# Reading a minibinder interface on a HicB-like antitoxin

An isoleucine on a strand, with both its greasy side chain and its backbone within a binder's reach, marks this site on the target, a HicB-like antitoxin domain-containing protein. Beside it lies a partly hydrophobic helix face, and acidic residues ring the area.

Target sequence: MDKYLFPAIFEPGEVKGYCVTFPDLPGCITEGDTLEEALHMAKDALELHLYGMEEDGDYIPDPTPPEKVKAPEGGFVTIIEAWMPLIRDEMANKAVKKTLTIPKWLNDLAEKKQVNFSHLLQVSLKKHLGINEKTRLKG

Starting minibinder, 64 residues: MNRKDKYITLMRYLREPEPDPEEAVQDPEFVEAFNFFKNDPFLRKFAKQDPRIKKFVEEVKKLL

Structure prediction before any mutation:
Amino acid sequence: MDKYLFPAIFEPGEVKGYCVTFPDLPGCITEGDTLEEALHMAKDALELHLYGMEEDGDYIPDPTPPEKVKAPEGGFVTIIEAWMPLIRDEMANKAVKKTLTIPKWLNDLAEKKQVNFSHLLQVSLKKHLGINEKTRLKG
Amino acid sequence: MNRKDKYITLMRYLREPEPDPEEAVQDPEFVEAFNFFKNDPFLRKFAKQDPRIKKFVEEVKKLL
């Protein structure tokens, strides 16, 4: 499913801005220093939370209809949209940092030869994992 | 890191079933994110909802 709509509860922060929670998604909580920032963070938090649930194979509940959601005094309810293809593409292509140690003599030789450590590591990992590029076209 | 990246980094650790505070404080990005959010009302609200989060936050504060 590429699109989700969930109700969110916005409550005023102690000094400024808003705290945002999702009644159907325990642990999906964020904030913003302004309404606009809180809206952006609510979308990001929702997408991240749902992405994690999809990756883990968790059941994603049906959203509570917004008219049935009760906001605390001073708060309000709104609908937040998650657009999943975007975060899926971002996470699929996100580079991660790995901190490693290797013997100094090996590091110094590799640096002298201007080795691309990241590229070499990726090639070696793909070989070890048995990952092959599929040929889509005759070439 | 911007606010979204700090939020993602923080939540990556908080969503682990048994997050390890000693491991977390060794990650500079986590430390930056945690220091940004540590006094924020949303983190207090999250900690009130989940004793595991409360314990983790308290332990990280002791280590930093």

All structures and binding effects here are inferred by computation, and none is measured. Each trial edits the binder in the best design so far, called the reference.

## 1. Isoleucine in place of Lys4

Lys4, on the binder's first helix, forms salt bridges with target Asp44 and Glu90. Put simply, isoleucine here is predicted to make the binder stick less tightly. No reliable bound arrangement emerges, plausibly because a short, uncharged side chain cannot pair with those acids.

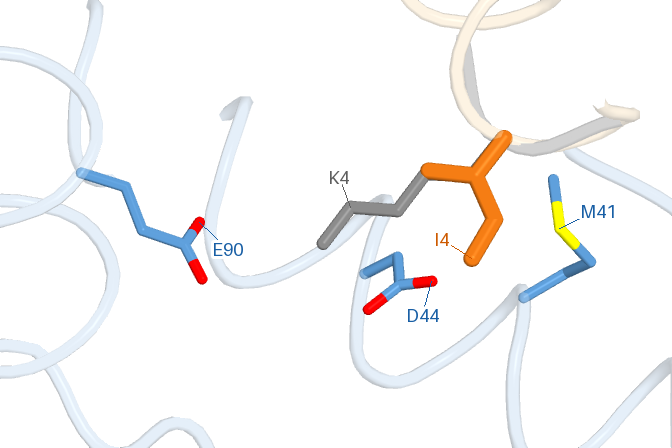
Isoleucine (orange) in place of Lys4 (gray), laid onto the earlier pose, with target Met41, Asp44 and Glu90 in blue. These views use one predicted model apiece and draw its polar contacts as dashes; the description keeps to bonds found in a majority of the models.

## 2. Histidine in place of Lys4, arginine in place of Lys45

Binder Lys4 pairs with target Asp44 and Glu90, while Lys45, on the fourth helix, pairs with target Glu11 and rests against Cys19. Carrying both edits, the binder forms a weaker predicted interaction than the reference. Its placement is uncertain. Mostly neutral histidine may serve the acids poorly, but neither edit can be blamed separately.

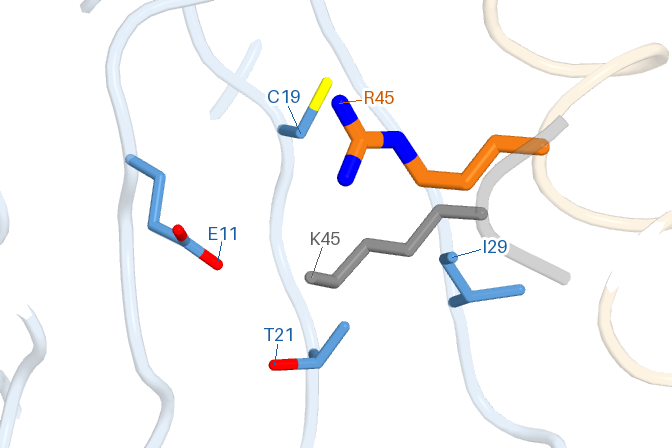
Arginine in place of Lys45, with target Glu11, Cys19, Thr21 and Ile29.

## 3. Arginine in place of Lys4

Binder Lys4 lies against target Asp44, bridging to it and to Glu90. The computed binding outcome for arginine is a gain, and this becomes the reference. The partners stay the same, so the broad guanidinium group may simply engage them with better geometry.

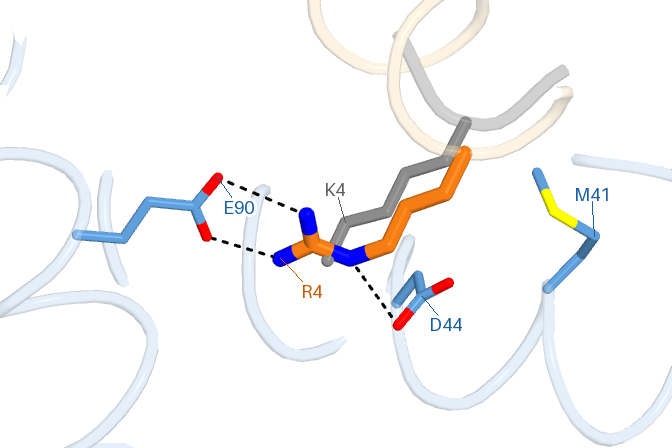
Arginine in place of Lys4, with target Met41, Asp44 and Glu90.

## 4. Glutamine in place of Tyr7

Tyr7, on the binder's first helix, hydrogen-bonds to the backbone of target Ile29 and nestles among Ile29, Thr30, Met41, Ala45 and Leu48. The glutamine variant is predicted to be a far weaker binder. It finds no dependable fit, probably because glutamine, though able to hydrogen-bond, lacks the ring's reach and bulk.

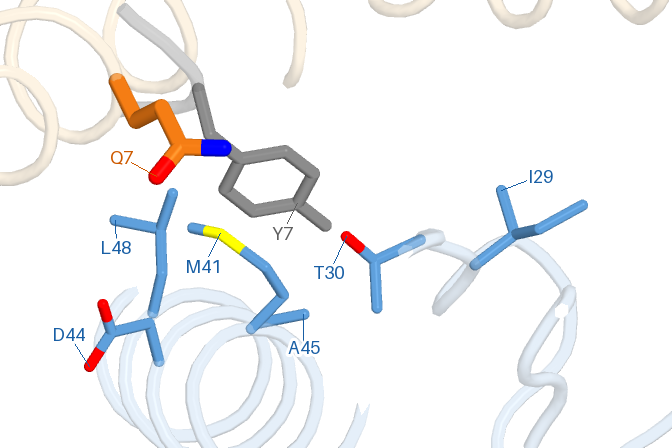
Glutamine in place of Tyr7, with target Ile29, Thr30, Met41, Ala45 and Leu48.

## 5. Glutamate in place of Arg44

Arg44, on the binder's fourth helix, forms a salt bridge with target Glu14. With glutamate, the binder is expected to stick about as before, so the reference stays. Glu44 holds no lasting contact, binder Ile8 slips off target Leu48, and binder Pro41 leaves Glu14. A new hydrogen bond from binder Gln49 to the backbone of target Gly27 may compensate.

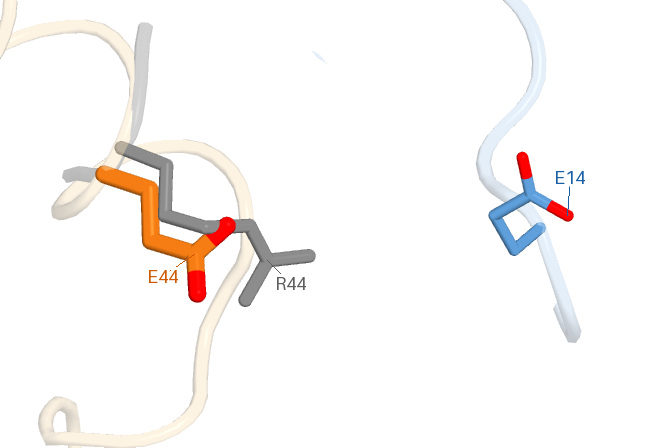
Glutamate in place of Arg44, with target Glu14.

## 6. Lysine in place of Ile8, valine in place of Phe46

Ile8, on the binder's first helix, touches target Leu48, and Phe46, on its fourth, covers target Gly27 and Ile29. With these edits, the modelled interaction is much weaker than the reference's. No convincing complex forms. Charge beside a leucine, a smaller cover for the strand, or both could be responsible.

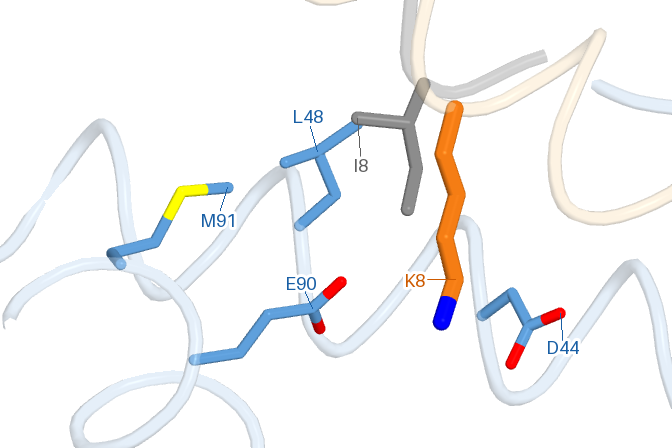
Lysine in place of Ile8, with target Asp44, Leu48, Glu90 and Met91.

## 7. Leucine in place of Phe46

The ring of binder Phe46 lies over target Gly27 and Ile29. Against the reference, the predicted outcome is a wash, and the edit is set aside. Leucine keeps those contacts, although binder Arg15 loses its packing against target His49. Aromaticity seems unnecessary here.

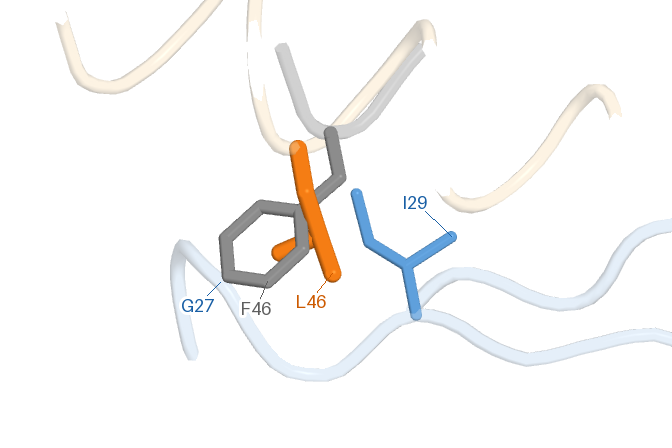
Leucine in place of Phe46, with target Gly27 and Ile29.

## 8. Histidine in place of Phe46

The reference still has Phe46 against target Gly27 and Ile29. The histidine variant is computed to be about as effective a binder and is not adopted. Histidine covers the same patch, suggesting that some polarity is tolerated, while binder Arg15 trades packing against target His49 for a salt bridge with Asp56.

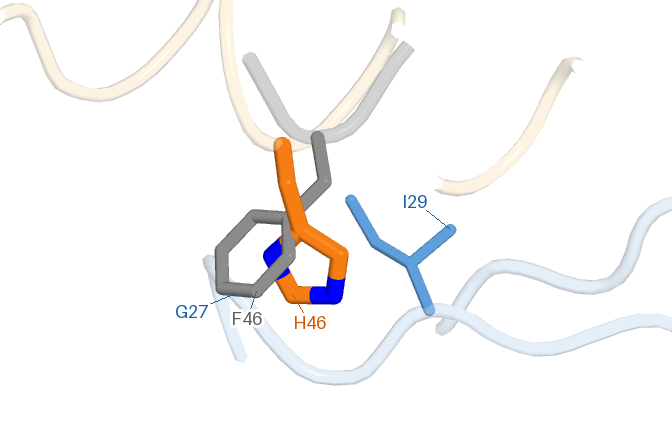
Histidine in place of Phe46, with target Gly27 and Ile29.

## 9. Methionine in place of Arg3

Arg3, on the binder's first helix, forms salt bridges with target Glu31, Asp33 and Glu37 and leans on Met41. Put simply, methionine is predicted to make the binder stick far less tightly. The variant cannot be placed with confidence. Methionine is long but neutral, so the acidic cluster probably needs a positive partner.

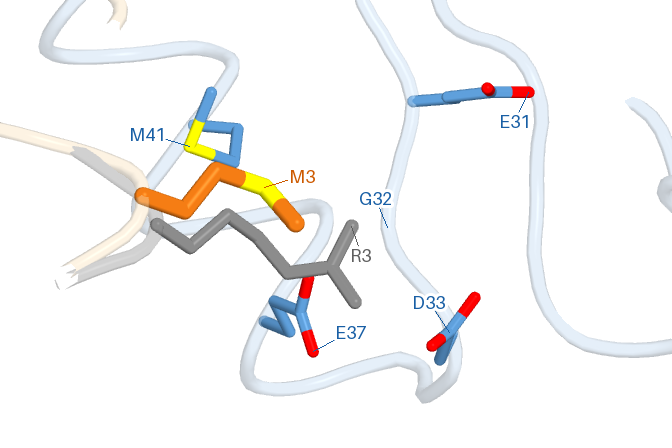
Methionine in place of Arg3, with target Glu31, Asp33, Glu37 and Met41.

## 10. Lysine in place of Phe42

Phe42, on the binder's fourth helix, lies along the target strand at Ile29, Thr30 and Glu31. Carrying lysine, the binder forms a far weaker predicted interaction. Its bound position is unresolved. Despite the nearby acid, burying a charge against this strand likely costs more than it returns.

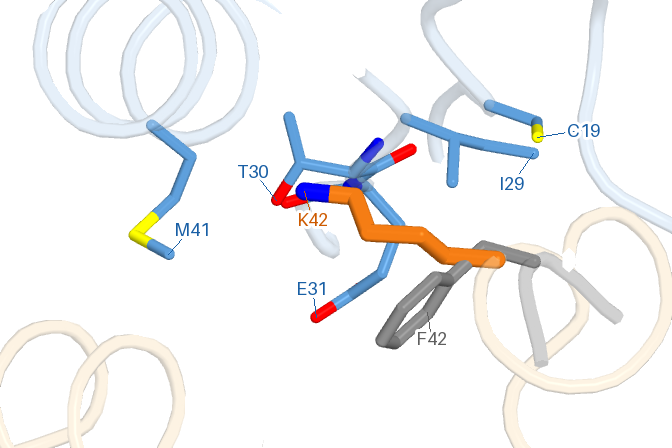
Lysine in place of Phe42, laid onto the earlier pose, with target Ile29, Thr30 and Glu31.

## 11. Tyrosine in place of Arg4, arginine in place of Pro41

Binder Arg4 bridges target Asp44 and Glu90, and Pro41, at the start of the fourth helix, touches target Glu14. The computed outcome for the pair is a large loss, with no trustworthy arrangement to inspect. Removing the charge at position 4 would fit the earlier results, but Arg41 may also contribute.

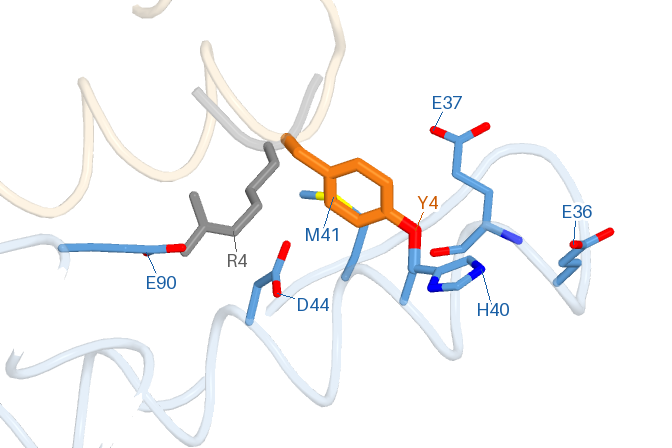
Tyrosine in place of Arg4, with target residues including Met41, Asp44 and Glu90.

## 12. Glutamine in place of Pro41

Binder Pro41 rests against target Glu14. The glutamine variant is predicted to be a stronger binder and becomes the reference. Gln41 keeps that contact, hydrogen-bonds to the Glu14 backbone and reaches target Cys19. The benefit plausibly comes from a longer side chain with a hydrogen-bond donor, which proline lacks.

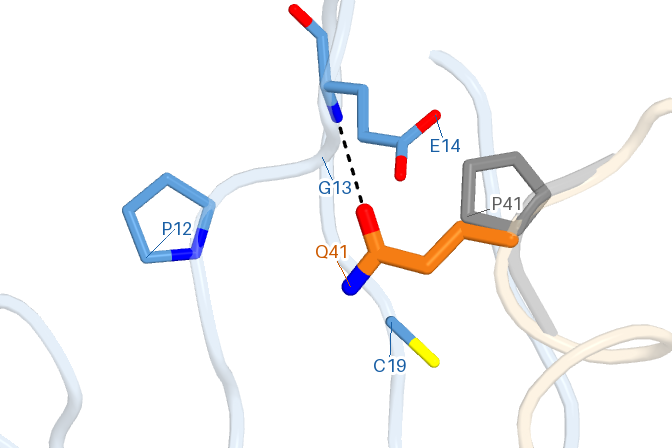
Glutamine in place of Pro41, with target Pro12, Gly13, Glu14 and Cys19.

## 13. Methionine in place of Phe42

Binder Phe42 covers target Ile29, Thr30 and Glu31. Methionine is expected to make the binder stick more tightly, and it is carried forward. It covers the same stretch, while binder Tyr7 gains packing against Ile29 and binder Arg15 hydrogen-bonds to the backbone of target Leu48. A flexible side chain that is still nonpolar may let the interface settle better.

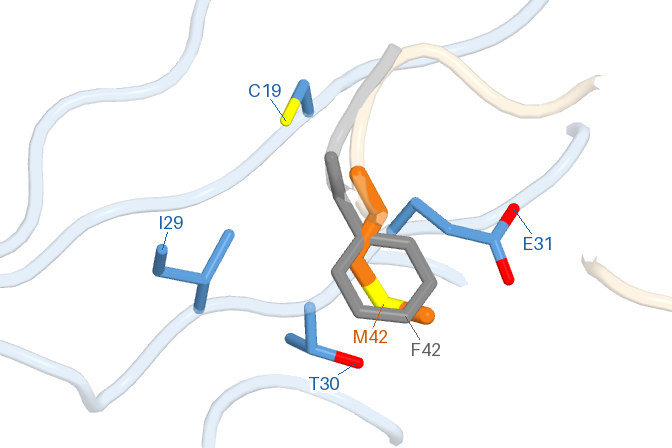
Methionine in place of Phe42, with target Cys19, Ile29, Thr30 and Glu31.

## 14. Arginine in place of Gln49

In the reference, Gln49 on the fourth helix hydrogen-bonds to the backbone of target Gly27. With arginine, the modelled interaction is far weaker. Arg49 lies against target Thr21 instead, and binder Arg15 loses its hold on target Leu48 and His49. Giving up the Gly27 bond may disturb how the whole binder sits.

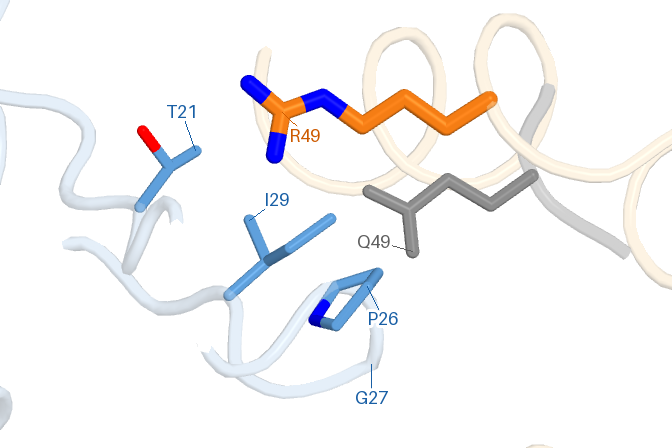
Arginine in place of Gln49, with target Thr21, Pro26, Gly27 and Ile29.

## 15. Serine in place of Asp40

Asp40, in the loop before the binder's fourth helix, presses against target Glu31, another negative charge. The predicted outcome is a gain, giving a new reference. Ser40 only grazes Glu31, but binder Arg3 now packs against that glutamate and hydrogen-bonds to its backbone, and the backbone of binder Met42 also bonds to Glu31. Relieving the repulsion probably lets these neighbours close in.

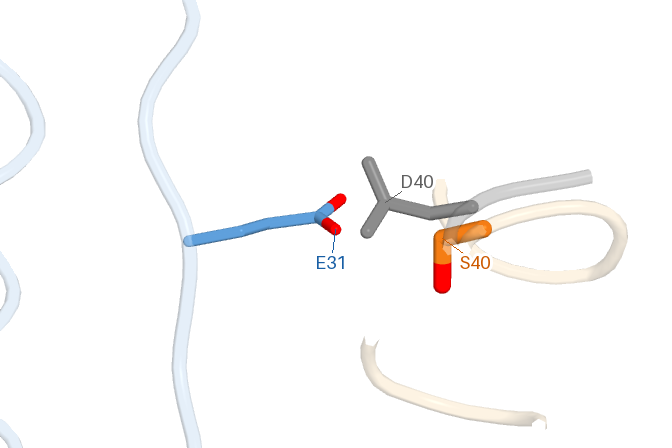
Serine in place of Asp40, with target Glu31.

## 16. Serine in place of Tyr7

Binder Tyr7 spans the target's strand and helix, bonding to the Ile29 backbone. The serine variant is computed to be a much weaker binder. Ser7 merely brushes target Thr30 and Met41, and binder Met11 comes away from target Leu48. As with glutamine, a polar group without the ring appears insufficient.

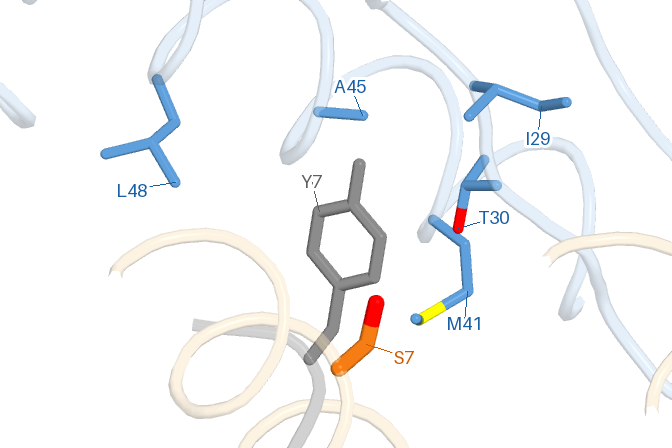
Serine in place of Tyr7, with target Ile29, Thr30, Met41, Ala45 and Leu48.

## 17. Asparagine in place of Asp27

Asp27, in a binder loop, forms a salt bridge with target Lys97. Asparagine is predicted to leave the binder sticking much as before, and the reference stands. Asn27 makes no persistent contact, suggesting that this outlying bridge is worth little.

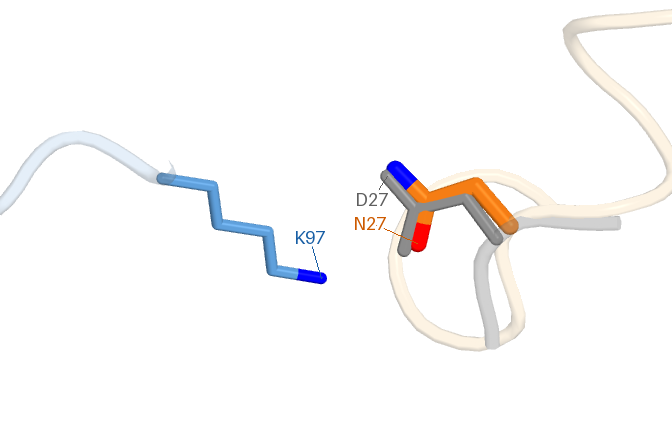
Asparagine in place of Asp27, with target Lys97.

## 18. Phenylalanine in place of Ile8, leucine in place of Phe46

Binder Ile8 now only skims target Leu48, Glu90 and Met91, while Phe46 covers target Gly27 and Ile29. Carrying both edits, the binder forms a stronger predicted interaction, and both are kept. Phe8 fits against target Asp44, Leu48, Ile87 and Met91, and Leu46 retains the old contacts. Since leucine alone is neutral in trial 7, albeit on an earlier reference, the fuller packing of Phe8 is the likelier cause.

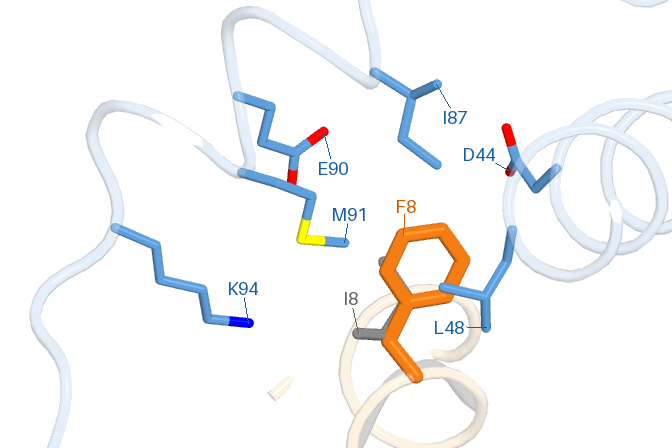
Phenylalanine in place of Ile8, with target Asp44, Leu48, Ile87 and Met91.

## What this target wants

The best design is that of trial 18, predicted to bind far better than the start. It carries forward Arg4, Phe8, Ser40, Gln41, Met42 and Leu46.

Final sequence: MNRRDKYFTLMRYLREPEPDPEEAVQDPEFVEAFNFFKNSQMLRKLAKQDPRIKKFVEEVKKLL

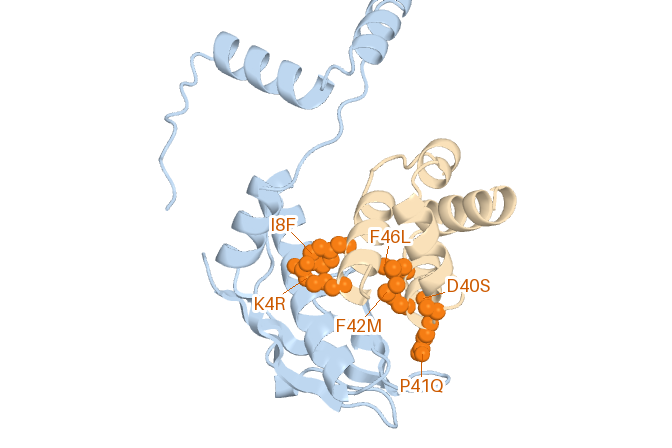
The final complex, with the target pale blue, the binder pale orange and side chains that differ from the start as orange spheres.

On the binder's first helix, the predictions favor arginine at position 3 for target Glu31, Asp33 and Glu37, and at position 4 for Asp44 and Glu90. They favor tyrosine at 7, joining hydrophobic packing to a bond with the target's Ile29 backbone, and probably a large hydrophobic residue at 8, facing target Leu48, Ile87 and Met91.

Around the fourth helix, they favor a small neutral residue at 40, glutamines at 41 and 49 to bond with the target's backbone, and flexible, nonpolar methionine at 42. Position 46 accepts phenylalanine, leucine or histidine, and the salt bridges from binder positions 27 and 44 each appear dispensable.

The predictions argue against removing the positive charge at 3 or 4, shrinking Tyr7, putting lysine at 42 or arginine at 49, and leaving an acid against target Glu31.